# Mutations in a minibinder designed against thioredoxin

The target was thioredoxin.

Target sequence: MSEQIKHISDASFEQDVVKSDKPVLLDFWAEWCGPCKMIAPILDEVAKDYGDKLQIAKINVDENQATPAKFGVRGIPTLILFKNGAVAAQKVGALSKSQLTAFLDSHL

Starting binder sequence: QRVDVPADRTVRFRVKPGTRTFRARATDLDDGRVYESDLTVTIVGGGDAEVEAVYDRATRTLRLNVDPNMNYLLKRNLPPNPDVTIEVQ

The two are predicted to dock like this:
């Protein structure tokens, strides 16, 4: 994983997402999920492009079940943008880099 | 429509477009207890869609691929010796 992408857990969600001092884009993923693998390199690129404006985080739904349940995540990949500890926007399903950039620019 | 999902095989079946509810049913063959989970998705398109279901015995999960851009987790924590079916409504 890129050093700019943070892997979080149910236990660290409060500290890493809710208490973050910058927006967090949280990716819900699993090893068996082909579409999740398709967007992984896109997330790496976006992490570099957005620098200090955004923290990208990932949570594995097989290893962490409480956070997906809390946000009703049944389909993956799901990207949730958090601002000031609250859900600002959500995107379900794999998307292109231009779609992800448009989504972020609309909500950051 | 009812589909049997044997362990560790990809089961393919067709469903009509529109809002569809997939109900997983796992019957524990050791004690007869029944476990269910529903997932409702909107299937877009002009004709029937192919759906793939996978019951993964190692992870005790039932997964659903309805859309090339995403996968769904239909049921987790399946019992160790289940009979697994999916009903589409």
């Amino acid at each position: 994983m890129s050093e700019q992408i943070k892997h979080i857990s149910d236990a660290s969600f409060e500290q890493d997402v809710v208490k973050s001092d910058k927006p967090v884009l949280l990716d819900f993923w699993a090893e068996w999920c082909g579409p999740c693998k398709m967007i992984a390199p896109i997330l790496d690129e976006v992490a570099k492009d957005y620098g200090d404006k955004l923290q990208i985080a990932k949570i594995n739904v097989d290893e962490n079940q409480a956070t997906p349940a809390k946000f009703g995540v049944r389909g993956i990949p799901t990207l949730i943008l958090f601002k000031n500890g609250a859900v600002a926007a959500q995107k379900v399903g794999a998307l292109s880099k231009s779609q992800l950039t448009a989504f972020l620019d609309s909500h950051l | 429509q009812r589909v049997d999902v044997p362990a560790d095989r990809t089961v393919r079946f067709r469903v009509k477009p529109g809002t569809r509810t997939f109900r997983a049913r796992a019957t524990d063959l050791d004690d007869g207890r029944v476990y269910e989970s529903d997932l409702t998705v909107t299937i877009v398109g002009g004709g029937d869609a192919e759906v793939e279901a996978v019951y993964d015995r190692a992870t005790r999960t039932l997964r659903l691929n309805v859309d090339p851009n995403m996968n769904y987790l239909l049921k987790r924590n399946l019992p160790p010796n289940p009979d697994v079916t999916i009903e589409v409504q």

Every structure and effect reported here comes from computational prediction rather than measurement.

## Trial 1: P68Q

P68Q ranked far worse than the starting design, which served as the first reference. The binder's loop residue P68 had only grazed target P35, yet the variant could not be placed reliably. Proline restricts the backbone, so it may have mattered more for loop shape than for direct contact.

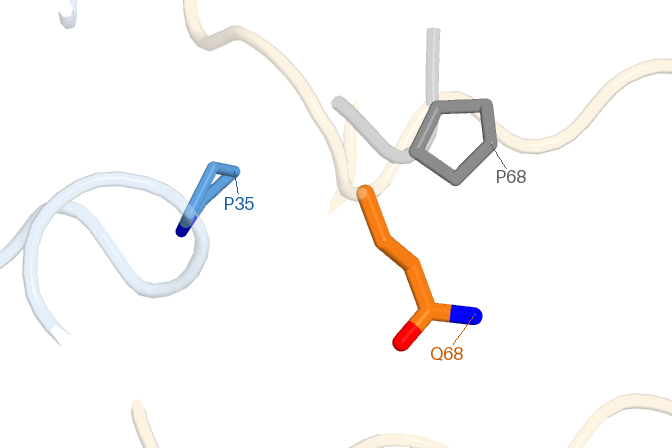
P68Q beside target P35, with the old side chain in gray, the new one in orange and the target in blue. In every panel, a dashed line is a polar contact in that particular model; the description keeps to bonds found in a majority of the models.

## Trial 2: R76D

R76D was computed to be unfavorable and was dropped. From its strand, binder R76 had hydrogen-bonded to the backbone of target V61 and rested against target Q65. No dependable binding mode emerged with aspartate, which is shorter, cannot donate that bond and might be repelled by target D62.

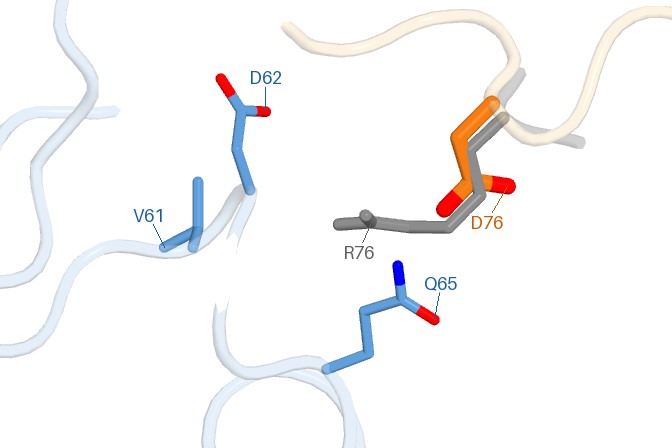
R76D with target V61, D62 and Q65.

## Trial 3: L73Y

L73Y left predicted binding essentially unchanged, and the reference was kept. The binder's strand residue L73 had engaged target R74 through its main chain. Tyrosine retained the backbone pairing, hydrogen-bonded to target W32 and D62, and packed against W32, V61 and I76. The added contacts brought no net gain, possibly because burying a polar hydroxyl has its own cost.

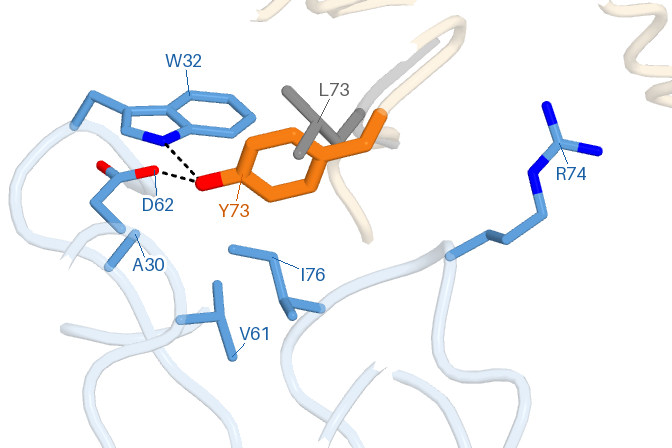
L73Y among target W32, V61, D62, R74 and I76.

## Trial 4: R63L/M70T/L73M

R63L/M70T/L73M ranked better and became the reference. Binder L63, on a strand, lay against target W32 as arginine had, but offered the indole a wholly nonpolar partner. In the binder loop, T70 kept methionine's contact with target G75 while giving up V92 and G93. Binder M73 preserved the main-chain bonds to target R74 and added packing on W32, V61 and R74.

Elsewhere, binder R76 gained a salt bridge with target D62, and binder N77 a hydrogen bond to target Q65. Better nonpolar coverage of W32 may have contributed, but no single mutation could be credited.

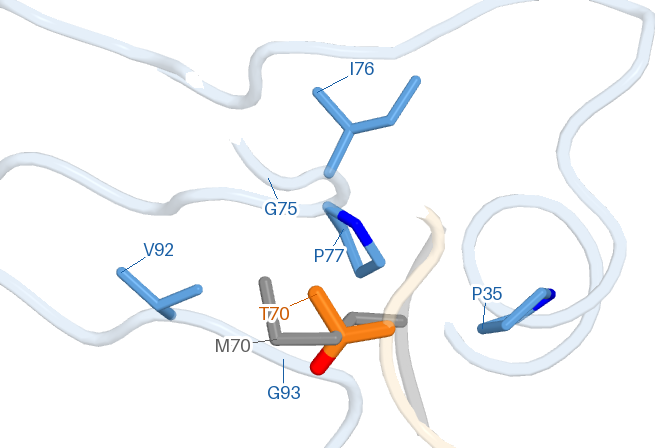
M70T with nearby target residues including G75, V92 and G93.

## Trial 5: L74M

With L74M, predicted binding was much weaker, and leucine stayed. The binder's strand residue L74 had hydrogen-bonded to target R74 through its backbone, which methionine could do in principle. The contacts therefore did not explain why the variant's placement became uncertain.

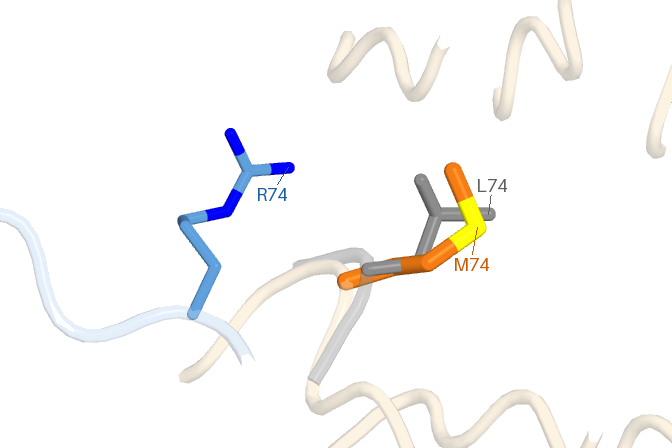
L74M, overlaid on the reference pose, beside target R74.

## Trial 6: T70I

T70I was expected to hurt considerably and was set aside. Binder T70 had sat against target G75, whereas isoleucine yielded no trustworthy complex. Both the longer methionine and the similarly branched threonine had been accommodated, so the combination of branching and extra bulk may have fitted poorly against the target loop.

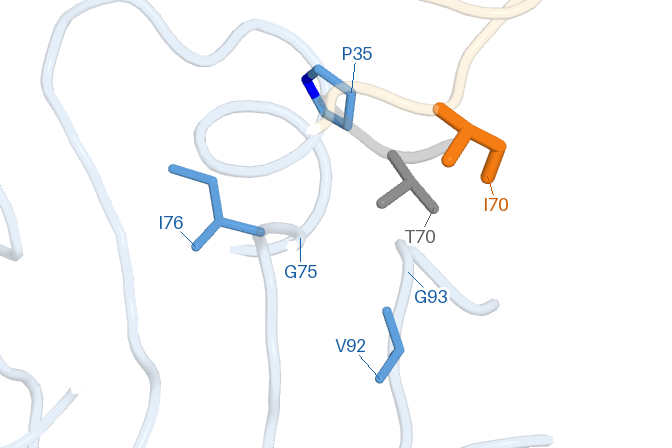
T70I, overlaid on the reference pose, near target G75, V92 and G93.

## Trial 7: N71I

N71I was computed to be favorable and was carried into the reference. At this binder strand position, both residues packed against target W32 and P35 and paired with the backbone of target I76. With the partners unchanged, the gain plausibly came from replacing a polar amide with a hydrocarbon suited to those two rings, and from isoleucine's preference for strands.

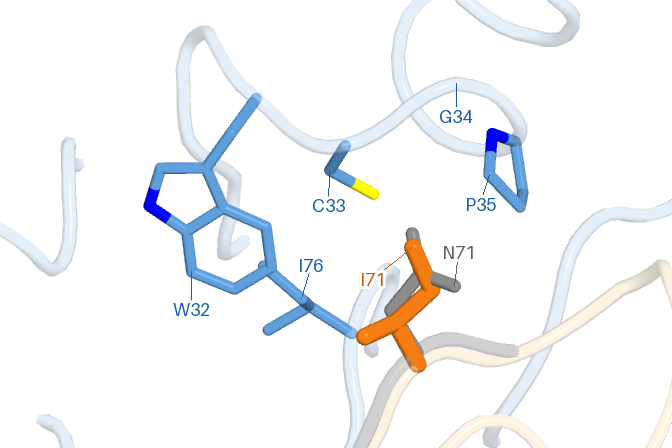
N71I with target W32, C33, G34, P35 and I76.

## Trial 8: N69H/T70S/L74P

N69H/T70S/L74P ranked far below the reference and was discarded. Binder N69 had packed on target A94 and paired with its backbone, T70 had touched target G75, and L74 had bonded to target R74. The variant had no well-defined position on the target. Proline lacks an amide hydrogen and could have distorted the binding strand, although its effect was not separated from the other two.

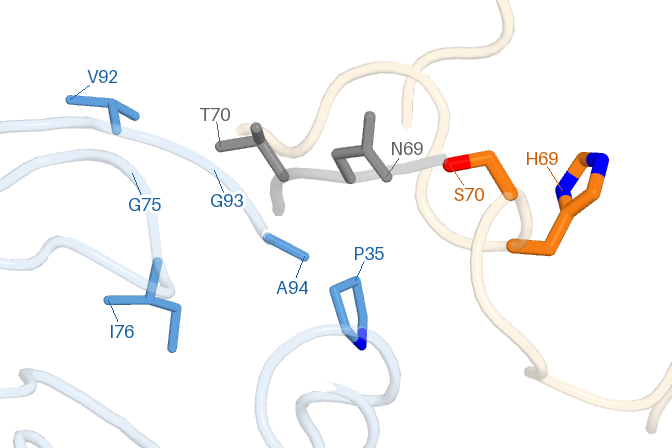
N69H and T70S, overlaid on the reference pose, near target G75, G93 and A94.

## Trial 9: N77F

Predicted binding was weaker with N77F, so asparagine was retained. The binder's loop residue N77 had hydrogen-bonded to target Q65, while phenylalanine merely leaned against it. A nonpolar ring was probably a poor substitute for a polar partner to that amide.

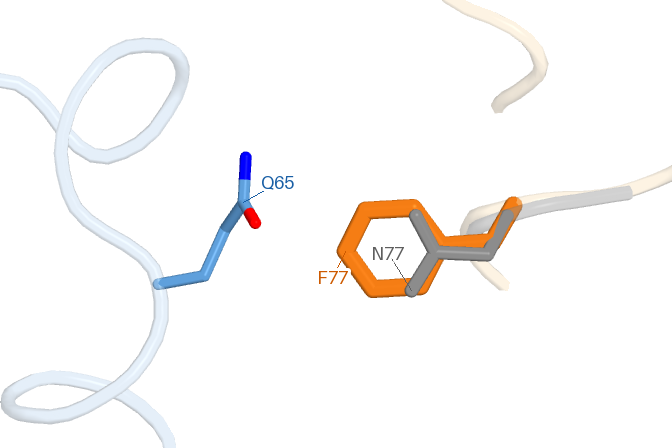
N77F beside target Q65.

## Trial 10: N65Q

N65Q was expected to help, and the variant became the reference. The binder's strand residue N65 had made no consistent contact with the target, and glutamine, one methylene longer, just brushed target P35. The extra reach may have helped, but so light a touch offered only a partial explanation.

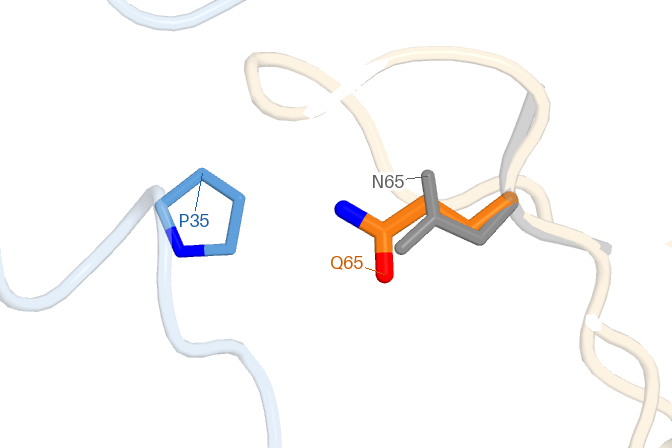
Binder mutation N65Q near target P35.

## Trial 11: Y72L

Y72L was computed to be highly unfavorable and was not kept. The binder's strand residue Y72 had packed against target G75, and with leucine the binding mode was unresolved. Glycine leaves its backbone exposed, and a flat aromatic ring may cover such a surface better than a branched aliphatic group.

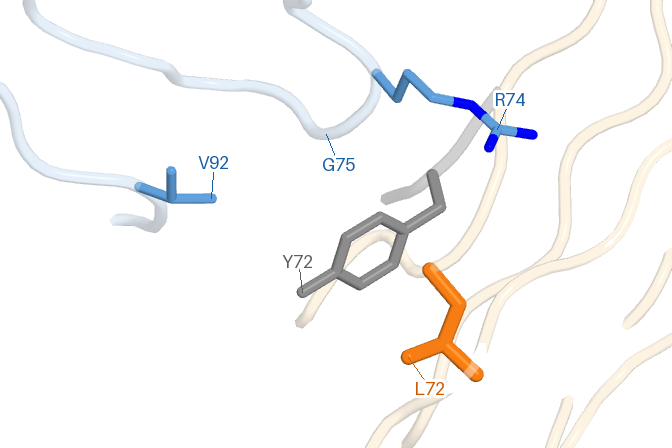
Y72L, overlaid on the reference pose, with target R74, G75 and V92.

## Trial 12: I71M

I71M ranked worse, leaving isoleucine in place. Binder M71 kept the same packing on target W32 and P35 and the same backbone pairing with I76, so the contacts alone did not account for the loss. Since isoleucine outranked both asparagine and methionine, the site appeared to favor a compact, β-branched nonpolar residue.

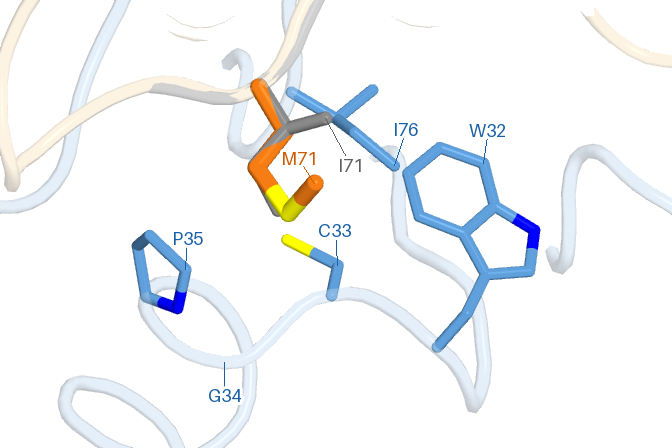
I71M with target W32, C33, G34, P35 and I76.

## Trial 13: Y72D/M73S/R76L

Y72D/M73S/R76L gave much weaker predicted binding, and the reference stood. The mutations removed the binder's ring over target G75, the methionine against target W32, V61 and R74, and the arginine bonded to target V61 and D62. No reliable complex was obtained. Lost packing and lost polar bonds could both have contributed, in unknown shares.

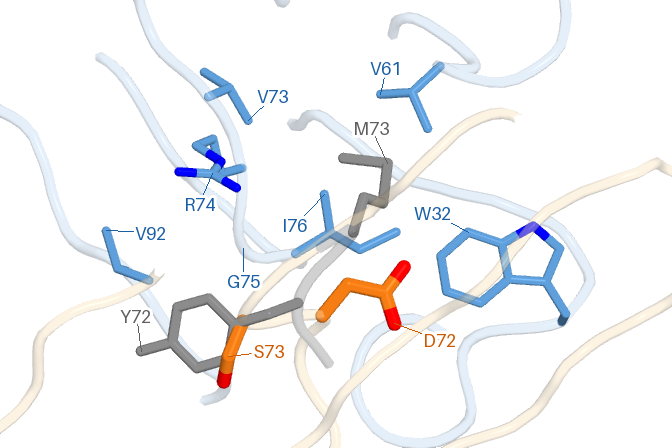
M73S and Y72D, overlaid on the reference pose, near target W32, V61, R74 and G75.

## Trial 14: L63V/L74K/R76M

L63V/L74K/R76M was expected to hurt severely and was abandoned. The variant could not be positioned with confidence, so any explanation was tentative. On the binder, V63 had less reach toward target W32, K74 put a positive charge near target R74, and M76 could not reproduce the salt bridge with target D62. None of these effects was isolated.

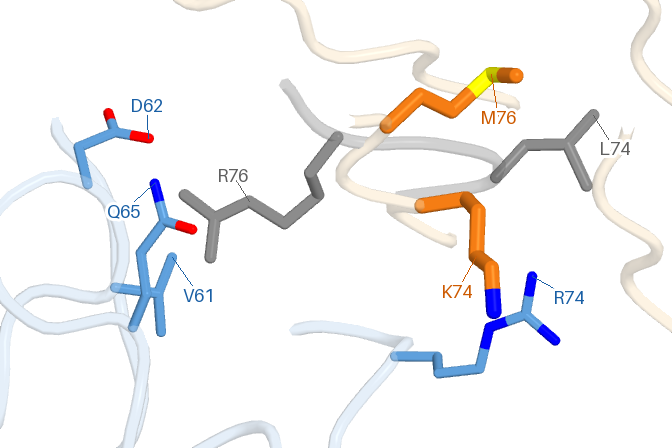
R76M and L74K, overlaid on the reference pose, with target V61, D62, Q65 and R74.

## Trial 15: P68M

P68M ranked far worse and was not adopted. Like proline, binder M68 made only glancing contact with target P35, but other contacts shifted. Binder N69 gained a hydrogen bond to the backbone of target A94, and I71 reached target C33. Meanwhile, binder M73 lost its packing on target R74, and N77 its bond to target Q65. Together with P68Q, this suggested that proline held the loop in a shape that supported the adjoining strand.

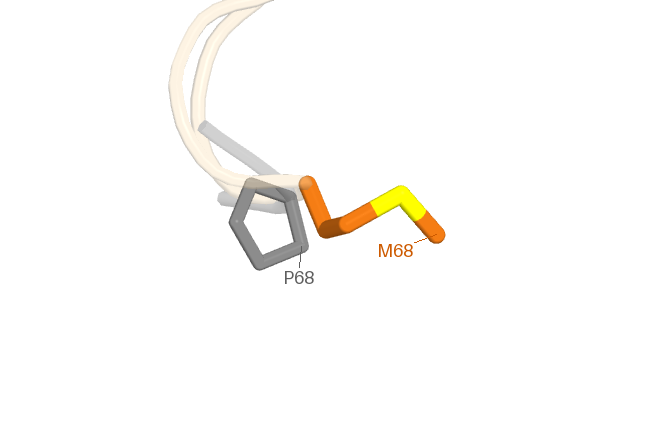
P68M, with no target residue close enough to be drawn.

## Trial 16: R76K

R76K was computed to be unfavorable, and arginine was kept. Binder K76 still hydrogen-bonded to the backbone of target V61, but lacked the salt bridge with D62 and the packing on Q65. Binder N77 also lost its bond to target Q65. Positive charge alone seemed insufficient, perhaps because arginine's broad guanidinium group can engage several partners at once.

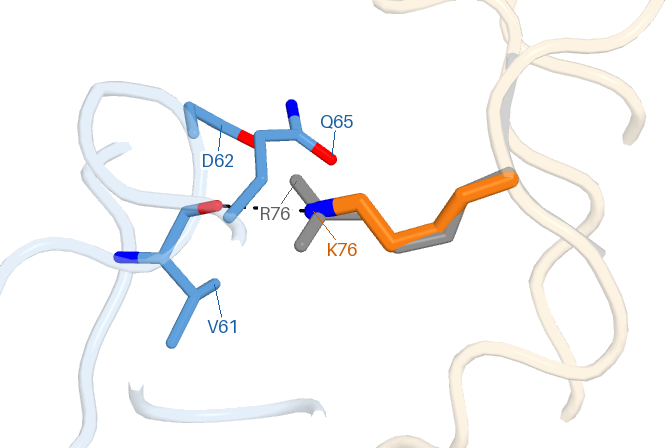
R76K with target V61, D62 and Q65.

## Final design and preferences of the target

The best design carried R63L/N65Q/M70T/N71I/L73M. It ranked far better than the start, and its interface was predicted with confidence.

Final binder sequence: QRVDVPADRTVRFRVKPGTRTFRARATDLDDGRVYESDLTVTIVGGGDAEVEAVYDRATRTLLLQVDPNTIYMLKRNLPPNPDVTIEVQ

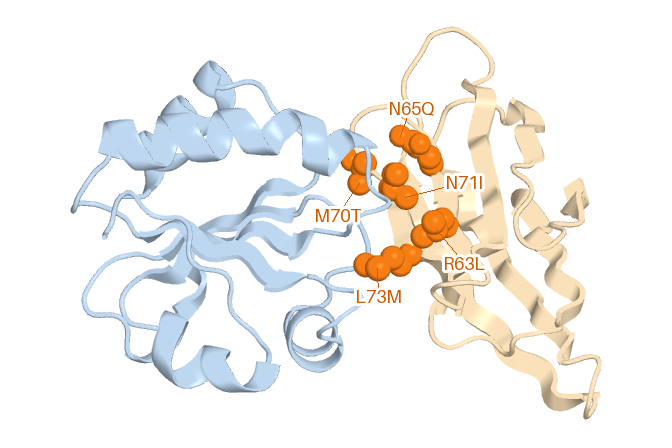
The final complex, with the target in pale blue, the binder in pale orange and the side chains that differ from the start as orange spheres.

The predictions favored an interface built on backbone pairing, with binder N69, I71 and M73 bonded to target A94, I76 and R74, respectively. Target R74 was further held by binder S37, D38, L39 and L74. Around target W32 and P35, nonpolar side chains were preferred, most clearly isoleucine at binder position 71. L63 and M73 also covered W32, although they were favorable only as tested together with T70. Glutamine outranked asparagine at binder position 65, beside target P35.

Over target G75, the predictions favored the aromatic ring of binder Y72, with threonine rather than isoleucine at position 70. The polar patch of target D62, Q65 and the V61 backbone was best matched by arginine at binder position 76 and a hydrogen-bonding residue at 77, with binder T59 also resting on D62. The predictions argued against replacing binder P68 or L74 despite their sparse contacts, and against assuming that similar residues are interchangeable, since L74M, I71M and R76K all ranked worse.